The target is the gamma-butyrobetaine hydroxylase-like N-terminal domain-containing protein from Pirellula sp. SH-Sr6A.

Target sequence: MMHRPKSLKLSPRRSLEIEWDDGAVLDYPFRHLRDACPCATCKEKKRASDGKPANPLAILAPSETVPLSVAEVRPVGNYAYNIGFSDGHSSGLFTIEYLRQIGKPMPPP

Starting sequence of the 87-residue minibinder: DPDLLIFFLVDADNNKDAIKKALDEFNEELEDGRDPFPLEGVHDDDDHFSYWARDKDGSSRVYFEVEREEDGDDLQYWIRAEYEDDN

Backbone model:
């Protein structure tokens, strides 16, 4: 049975909290969502850097020095959400199934 | 930047029902001791509209941006809820 979100809340912990229709509440730190973005560009960046030591010519992007936030959340059909990030990245299409898979337990109070 | 930002996904019979469900859920997110926001009138012919309310003192407000879509026989609502405490 596939569970569906009931609400998505931006928390003070710089995370998205999703309450699911089965009563589960999962935590999605903004950096976790950004790192897990499934779009083709993000997959390409992960493949290029995966398993490699630091590149001596690596260039630190300006957005890596500024706290990341989620600027927009919009449904796409009944199967996914488009999540826009404050670094200008908005091509991420997170399926409901994928969001359930990558969610983290809520931190203790 | 609102003090609280929540997106609600609501299956409902009509716009008023959707707002009532979202407001009930939103009032549960308020800190203990805060007065719940009352249900105001809803003019509900549109599939995209705004709803807002103030608490009794007028010191805080809630704003909903509402989009309704038909999914077969059902109405589904996407509600962006923003809360601001003026204090």
């Amino acid at each position: 049975m596939m569970h569906r979100p009931k609400s998505l809340k931006l928390s003070p912990r710089r995370s998205l909290e999703i309450e699911w229709d089965d009563g589960a509440v999962l935590d999605y730190p903004f950096r976790h969502l950004r790192d897990a973005c499934p779009c083709a560009t993000c997959k390409e960046k992960k493949r290029a850097s995966d398993g490699k030591p630091a590149n001596p010519l690596a260039i630190l992007a300006p957005s890596e020095t500024v706290p990341l936030s989620v600027a927009e959340v919009r449904p796409v059909g009944n199967y996914a959400y488009n999540i826009g990030f404050s670094d200008g990245h908005s091509s991420g299409l997170f399926t409901i199934e994928y969001l359930r898979q990558i969610g983290k337990p809520m931190p203790p109070p | 930047d609102p003090d609280l930002l929540i997106f609600f996904l609501v299956d409902a019979d009509n716009n008023k029902d959707a707002i009532k469900k979202a407001l009930d859920e939103f009032n549960e997110e308020l800190e203990d001791g805060r007065d719940p926001f009352p249900l105001e009138g809803v003019h509900d012919d549109d599939d995209h509209f705004s709803y807002w309310a103030r608490d009794k003192d007028g010191s805080s407000r809630v704003y909903f941006e509402v989009e309704r879509e038909e999914d077969g026989d059902d109405l589904q609502y996407w509600i962006r809820a923003e809360y601001e405490d003026d204090n």

Every structure and every effect on binding here is a computed prediction, and none has been measured.

Is L9M/R80Y a predicted upgrade over the starting binder? No, it's a steep downgrade. Binder L9, on the first strand, makes a backbone hydrogen bond with target K6 and packs against target Y81, while binder R80, on the fourth strand, forms a salt bridge with target E72. Methionine is more flexible than leucine, and tyrosine lacks arginine's charge. The variant cannot be placed on the target with confidence, so there are no new contacts to show which change matters. The starting design remains the parent, the best design so far and the one the next variant is built on.

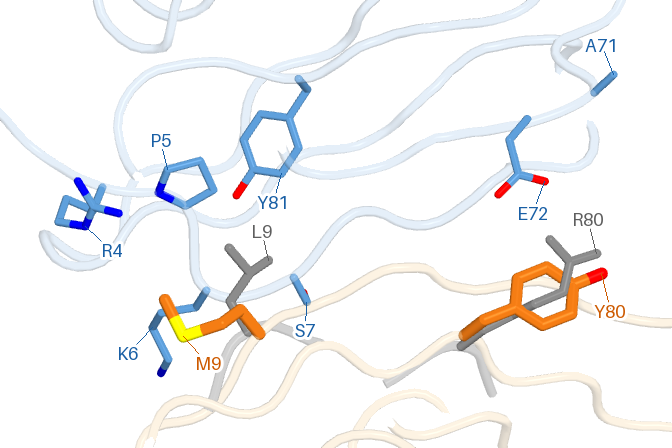
L9M/R80Y is laid onto the parent's pose near target K6, E72 and Y81, with old side chains in gray, new ones in orange and target residues in blue. In every panel, a dashed line is a polar contact in that particular model; the text follows the consensus of the predictions, so the two can differ.

Assume F7E/W78I were introduced. Is binding predicted to drop? Yes, and sharply. In the parent, binder F7 hydrogen-bonds through its backbone to target L8 and lays its ring against L8 and V73. Binder W78, on the fourth strand, covers those same residues along with target R74, P75 and Y81. The variant puts a charge on this largely hydrophobic patch and shrinks the side chain that covers most of it. Either could plausibly explain why no reliable complex emerges.

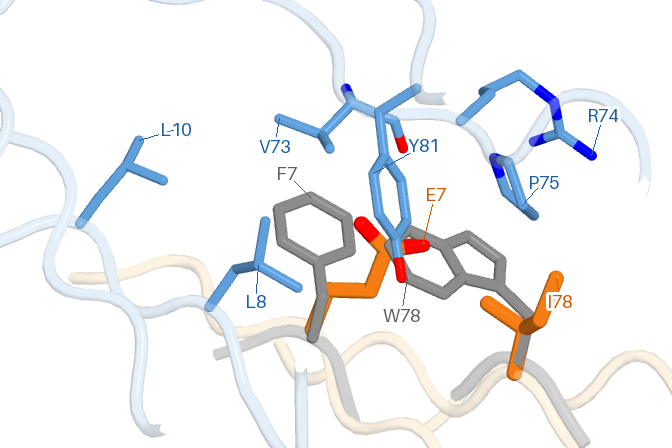
F7E/W78I is overlaid on the parent's pose beside target L8, V73, P75 and Y81.

What's L5W/F7L likely to do to binding? Most likely diminish it a great deal. Binder L5 pairs its backbone with target L10 and packs against that residue's side chain. Both replacements are hydrophobic, but position 5 grows much bulkier while position 7 loses its aromatic ring. The variant has no dependable pose, which suggests that shape matters here as well as greasiness.

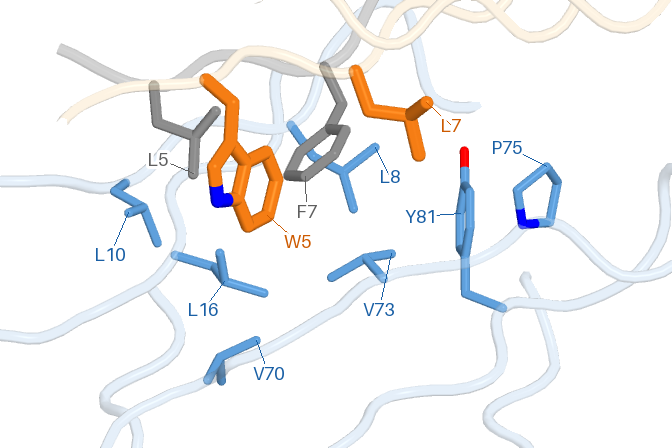
L5W/F7L is shown with target L8, L10, V73 and their neighbors.

True or false: compared with the parent, L4V/F7N changes predicted binding very little. False; it deteriorates badly. Binder L4 rests against target K9, and valine has a shorter reach. Asparagine puts a small polar amide where F7 met target L8 and V73. The binding mode is again uncertain. Each variant so far that removes the ring at position 7 has fared poorly, though always with a second change that could share the blame.

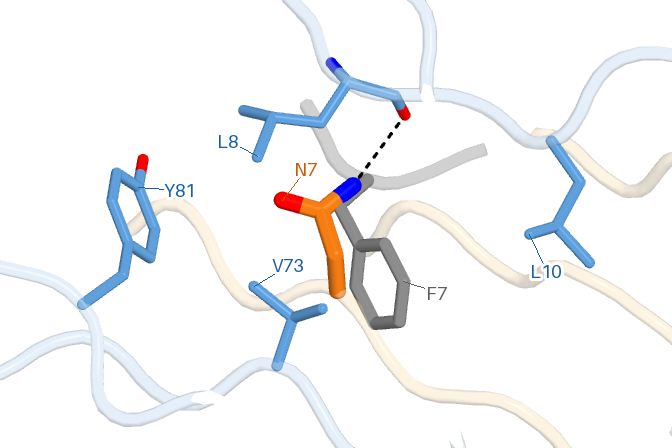
F7N is shown among target L8, L10, V73 and Y81.

Would you expect F8Y/L9I to loosen the binder's hold on the target? No, the predicted hold tightens greatly. Binder Y8 packs on target S7 as the phenylalanine did, now with an added hydroxyl. Binder I9 keeps the backbone hydrogen bond to target K6, but its side chain meets target P5 and K6 instead of Y81. Isoleucine branches close to the backbone and favors strands, so it may steady the pairing between the two chains, although neither change is tested alone.

The gain comes even though binder W78 loses touch with target R74 and the salt bridges from binder E29 to target K9 and from binder E67 to target R74 disappear. This variant becomes the parent.

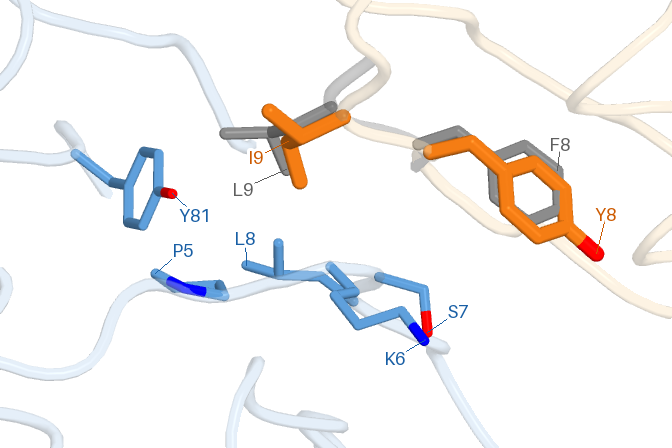
F8Y/L9I is shown alongside target P5, K6, S7 and Y81.

Does Y8H/L75P sacrifice predicted binding strength? Yes, a lot of it. Where binder Y8 sat firmly on target S7, the smaller, more polar histidine only grazes K6 and S7. Binder L75, in a loop, packed against target N78, and proline makes no lasting contact while restricting the loop's backbone. The whole binder shifts on the target, perhaps because its grip slackens at both sites.

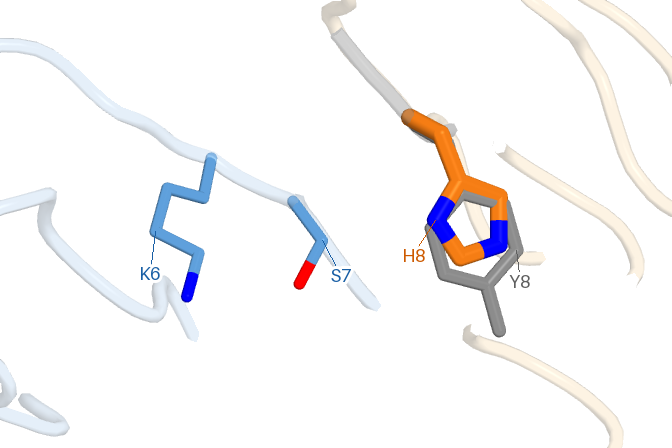
Y8H is shown next to target K6 and S7.

Is E25P/W78D a predicted upgrade over the parent? No, it's a severe downgrade, with no trustworthy pose. Binder E25, in the first helix, lies near target E19, so removing its negative charge might seem helpful, but proline tends to break helices. Meanwhile, a short, charged aspartate replaces the binder tryptophan that spans target L8, V73, P75 and Y81. Damage to the fold and loss of hydrophobic cover are both reasonable explanations.

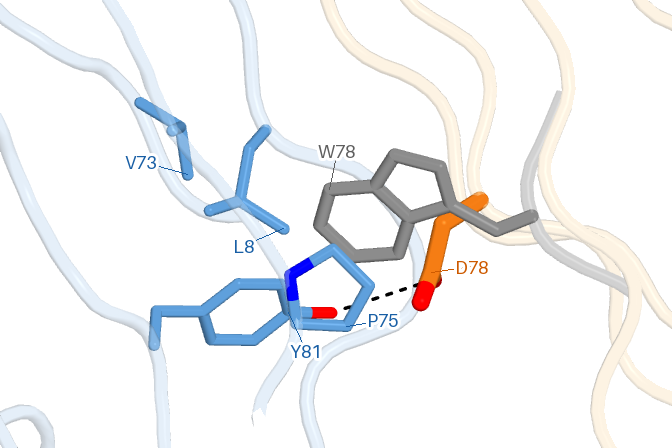
W78D is shown facing target L8, V73, P75 and Y81.

Assume I6M/D74E were introduced. Is binding predicted to drop? Yes, by a wide margin. Binder M6 packs on target K9 just as I6 did, and the longer glutamate at binder loop position 74 gives up only a faint contact with target N78. The salt bridges from binder E29 and E67 even return, and E29 no longer sits near the like charge of target E19. These contacts don't explain the loss. One possibility is that the strand prefers branched isoleucine to flexible methionine.

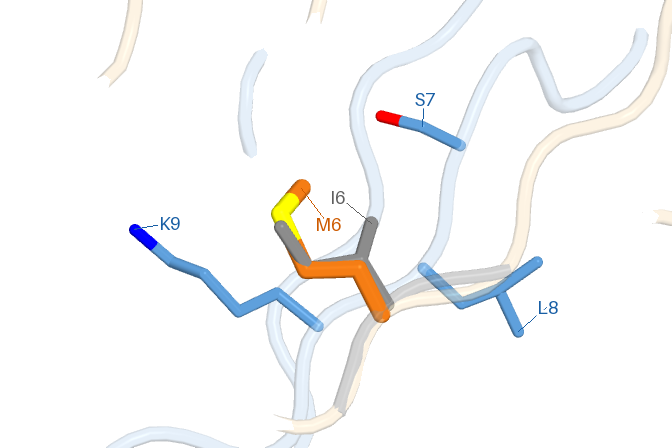
I6M is shown beside target S7, L8 and K9.

What's F7W/L75Y likely to do to binding? Likely next to nothing. In this parent, the ring of binder F7 packs only on target V73. Tryptophan keeps the backbone bond to target L8 and spreads across L8, L10 and V73. Binder Y75 loses leucine's contact with target N78, and the salt bridges from binder E29 and E67 reappear. Gains and losses may cancel, or none may count for much. The parent stays.

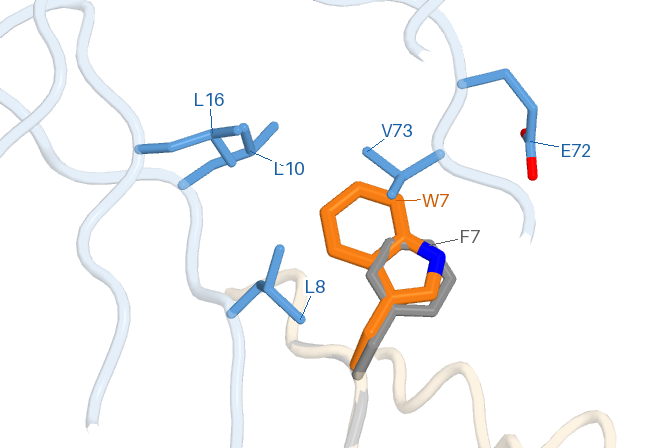
F7W is shown with target L8, L10, L16 and V73.

True or false: compared with the parent, L5A/Q76H changes predicted binding very little. False; it falls a long way. Binder A5 keeps the backbone bond to target L10, but its methyl group is too short to pack on that leucine. In the binder's loop, H76 loses the light touch Q76 had on target R4. New packing of binder L4, F7 and I9 on target P12, L10 and S7, respectively, does not rescue the variant. The missing bulk at position 5 is the likelier cause, suggesting that backbone pairing needs side-chain support.

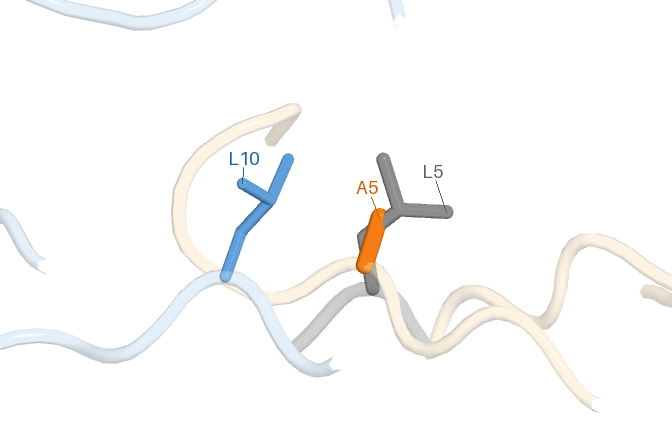
L5A is shown opposite target L10.

Would you expect D24A/E70K to loosen the binder's hold? No, it is predicted to tighten. Neither binder position, 24 in the first helix or 70 in a loop, touches the target steadily before or after. The visible difference is that binder F7 now also packs on target L10, so any benefit is probably indirect. Alanine suits a helix better than aspartate, and together the changes reduce the negative charge of a very acidic binder, but the contacts can't settle the cause. Both changes are carried into the new parent.

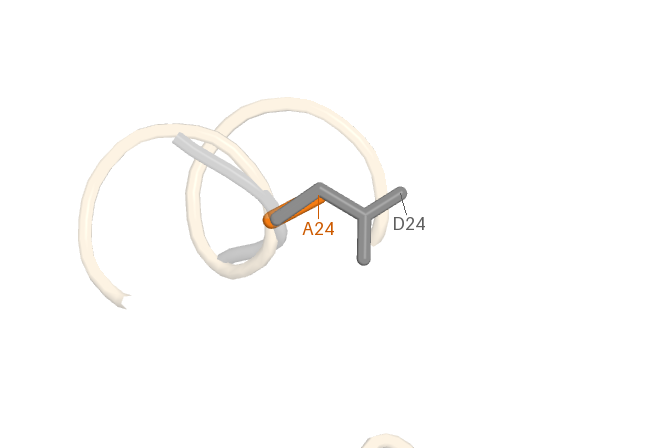
D24A is shown with no target residue near enough to draw.

Does Y8R/E25Y sacrifice predicted binding strength? Yes, heavily. Arginine replaces the binder ring resting on target S7 with a flexible, positive side chain, close to the target's own positive K6. Binder E25 only brushes K6 in this parent, and tyrosine adds bulk there. No convincing complex is found. Taken with Y8H, this hints that position 8 prefers a large, uncharged ring, though both results involve a second change.

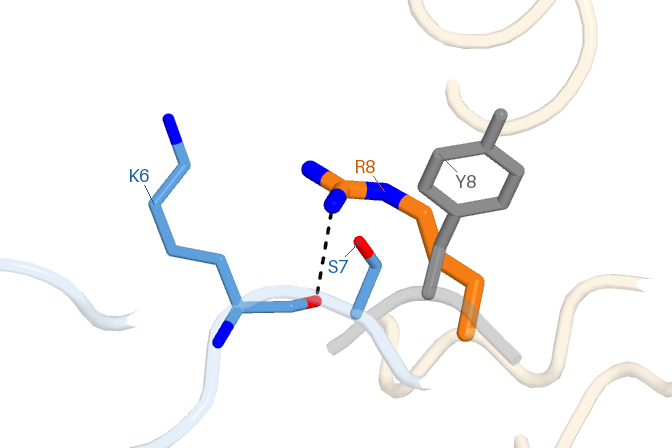
Y8R is shown near target K6 and S7.

Is F7W/V66A a predicted upgrade over the parent? No, it's a downgrade. Binder W7 adds packing on target L8 to the parent's contacts with L10 and V73, and the E29 and E67 salt bridges form again. But binder R68 loses its packing on target P75 and its hydrogen bond to the backbone of target G77. Binder V66 has no steady target contact, yet it shares the third strand with R68, so trimming it may unsettle that strand.

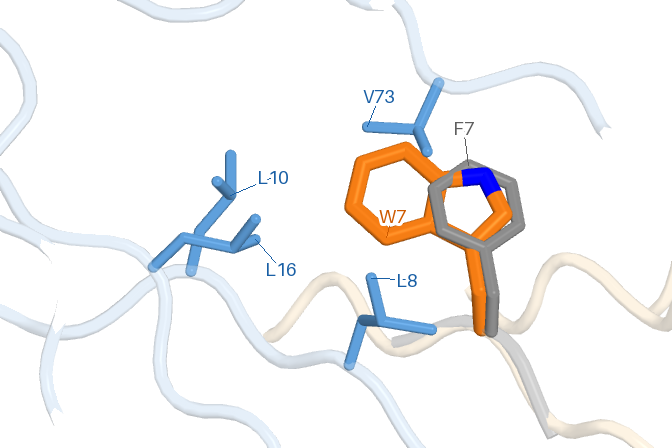
F7W is shown against target L8, L10, L16 and V73.

Assume D1G/F7W were introduced. Is binding predicted to drop? No, it should stay about level. The binder's first residue makes no steady target contact as either aspartate or glycine, which makes this the clearest look at W7. The larger ring again adds packing on target L8, with no evident benefit. Phenylalanine seems to cover this patch well enough, and the parent keeps it.

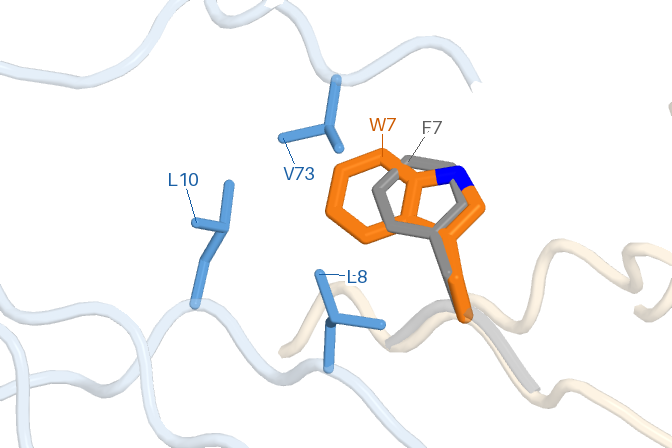
F7W is shown with target L8, L10 and V73.

What's W78F/R80K likely to do to binding? Likely very little. Binder F78 holds on to target P75 and Y81 but no longer reaches L8 and V73. Binder F7 picks up L8, which may compensate. Binder position 80 has no steady target contact in this parent, and lysine keeps its charge without making one. A smaller aromatic ring thus appears acceptable at 78, whereas the variants with isoleucine or aspartate there fared poorly. The parent is unchanged.

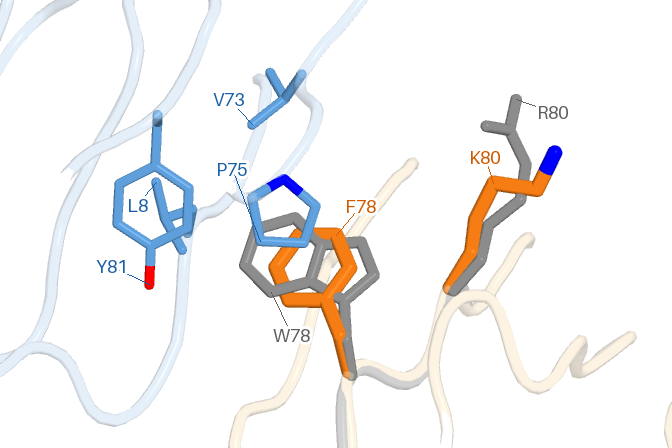
W78F/R80K is shown near target L8, V73, P75 and Y81.

True or false: compared with the parent, F7W/F26M changes predicted binding very little. False; it deteriorates. Binder W7 makes its familiar contacts with target L8, L10 and V73, and binder position 26, in the first helix, has no lasting target contact with either side chain. Since F7W was neutral alongside D1G, suspicion falls on F26M. The phenylalanine may support the binder's own core, something the interface contacts cannot show.

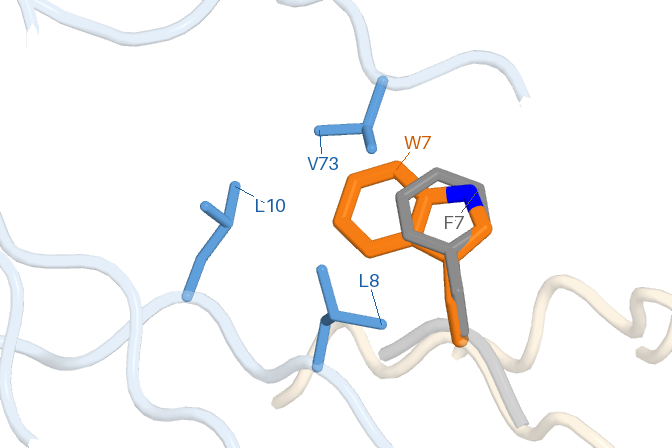
F7W is shown beside target L8, L10 and V73.

Would you expect I6V/E29Q to loosen the binder's hold? Yes, it is predicted to loosen. Binder V6 still packs on target K9. Glutamine at binder position 29, in the first helix, removes the like-charge pairing with target E19 but makes only slight contact with K9. Farther off, binder F7 gains target L8, while binder R68 lets go of target P75 and G77, and binder L75 also loses G77. Those losses may account for the decline, though it is unclear which change brings them about.

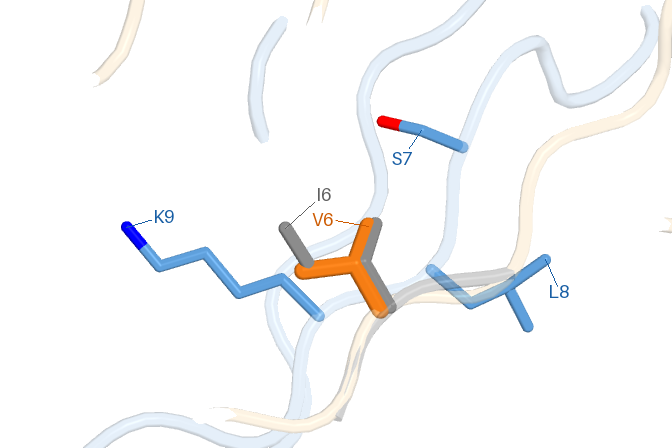
I6V is shown next to target S7, L8 and K9.

The best design overall carries F8Y/L9I/D24A/E70K. Its modelled interface is confident, and it is predicted to bind far better than the starting design.

Final sequence: DPDLLIFYIVDADNNKDAIKKALAEFNEELEDGRDPFPLEGVHDDDDHFSYWARDKDGSSRVYFEVEREKDGDDLQYWIRAEYEDDN

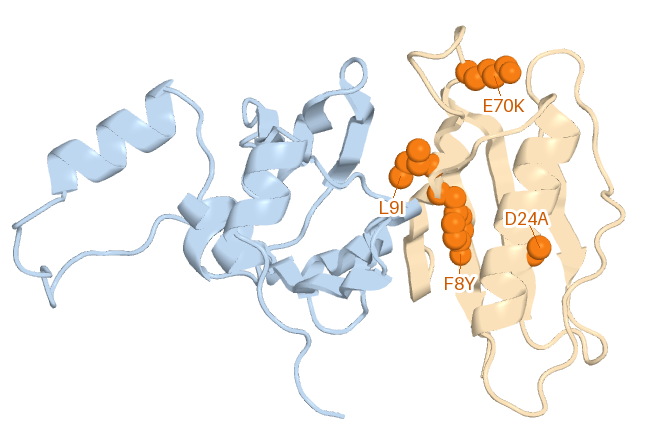
The final complex has the target in pale blue, the binder in pale orange and the side chains that differ from the start as orange spheres.

For this target, the predictions favor a binder that lays a strand alongside the target's own, with backbone hydrogen bonds from binder positions 5, 7 and 9 to target L10, L8 and K6. The preferred side chains are a mid-sized hydrophobic leucine at 5 against target L10, leucine at 4 and isoleucine at 6 against target K9, and tyrosine at 8 paired with isoleucine at 9 against target P5, K6 and S7. Aromatic rings at binder positions 7 and 78 cover the patch formed by target L8, L10, V73, P75 and Y81, and either phenylalanine or tryptophan appears to serve. Binder R68 and L75 extend the interface along target P75, G77 and N78, though the L75 contact with N78 seems dispensable.

Because changes were made in pairs, the cautions are inferences. The predictions argue against charged or small polar residues at binder positions 7 and 78, histidine or arginine at 8, methionine at 6 or 9, a much smaller or larger residue at 5, and proline in the helix. They also favor leaving binder F26 and V66 intact, even without steady target contacts. Extra salt bridges to target K9 and R74 never came with an improvement, so the predictions favor well-fitted strand pairing and aromatic packing over added charge pairs.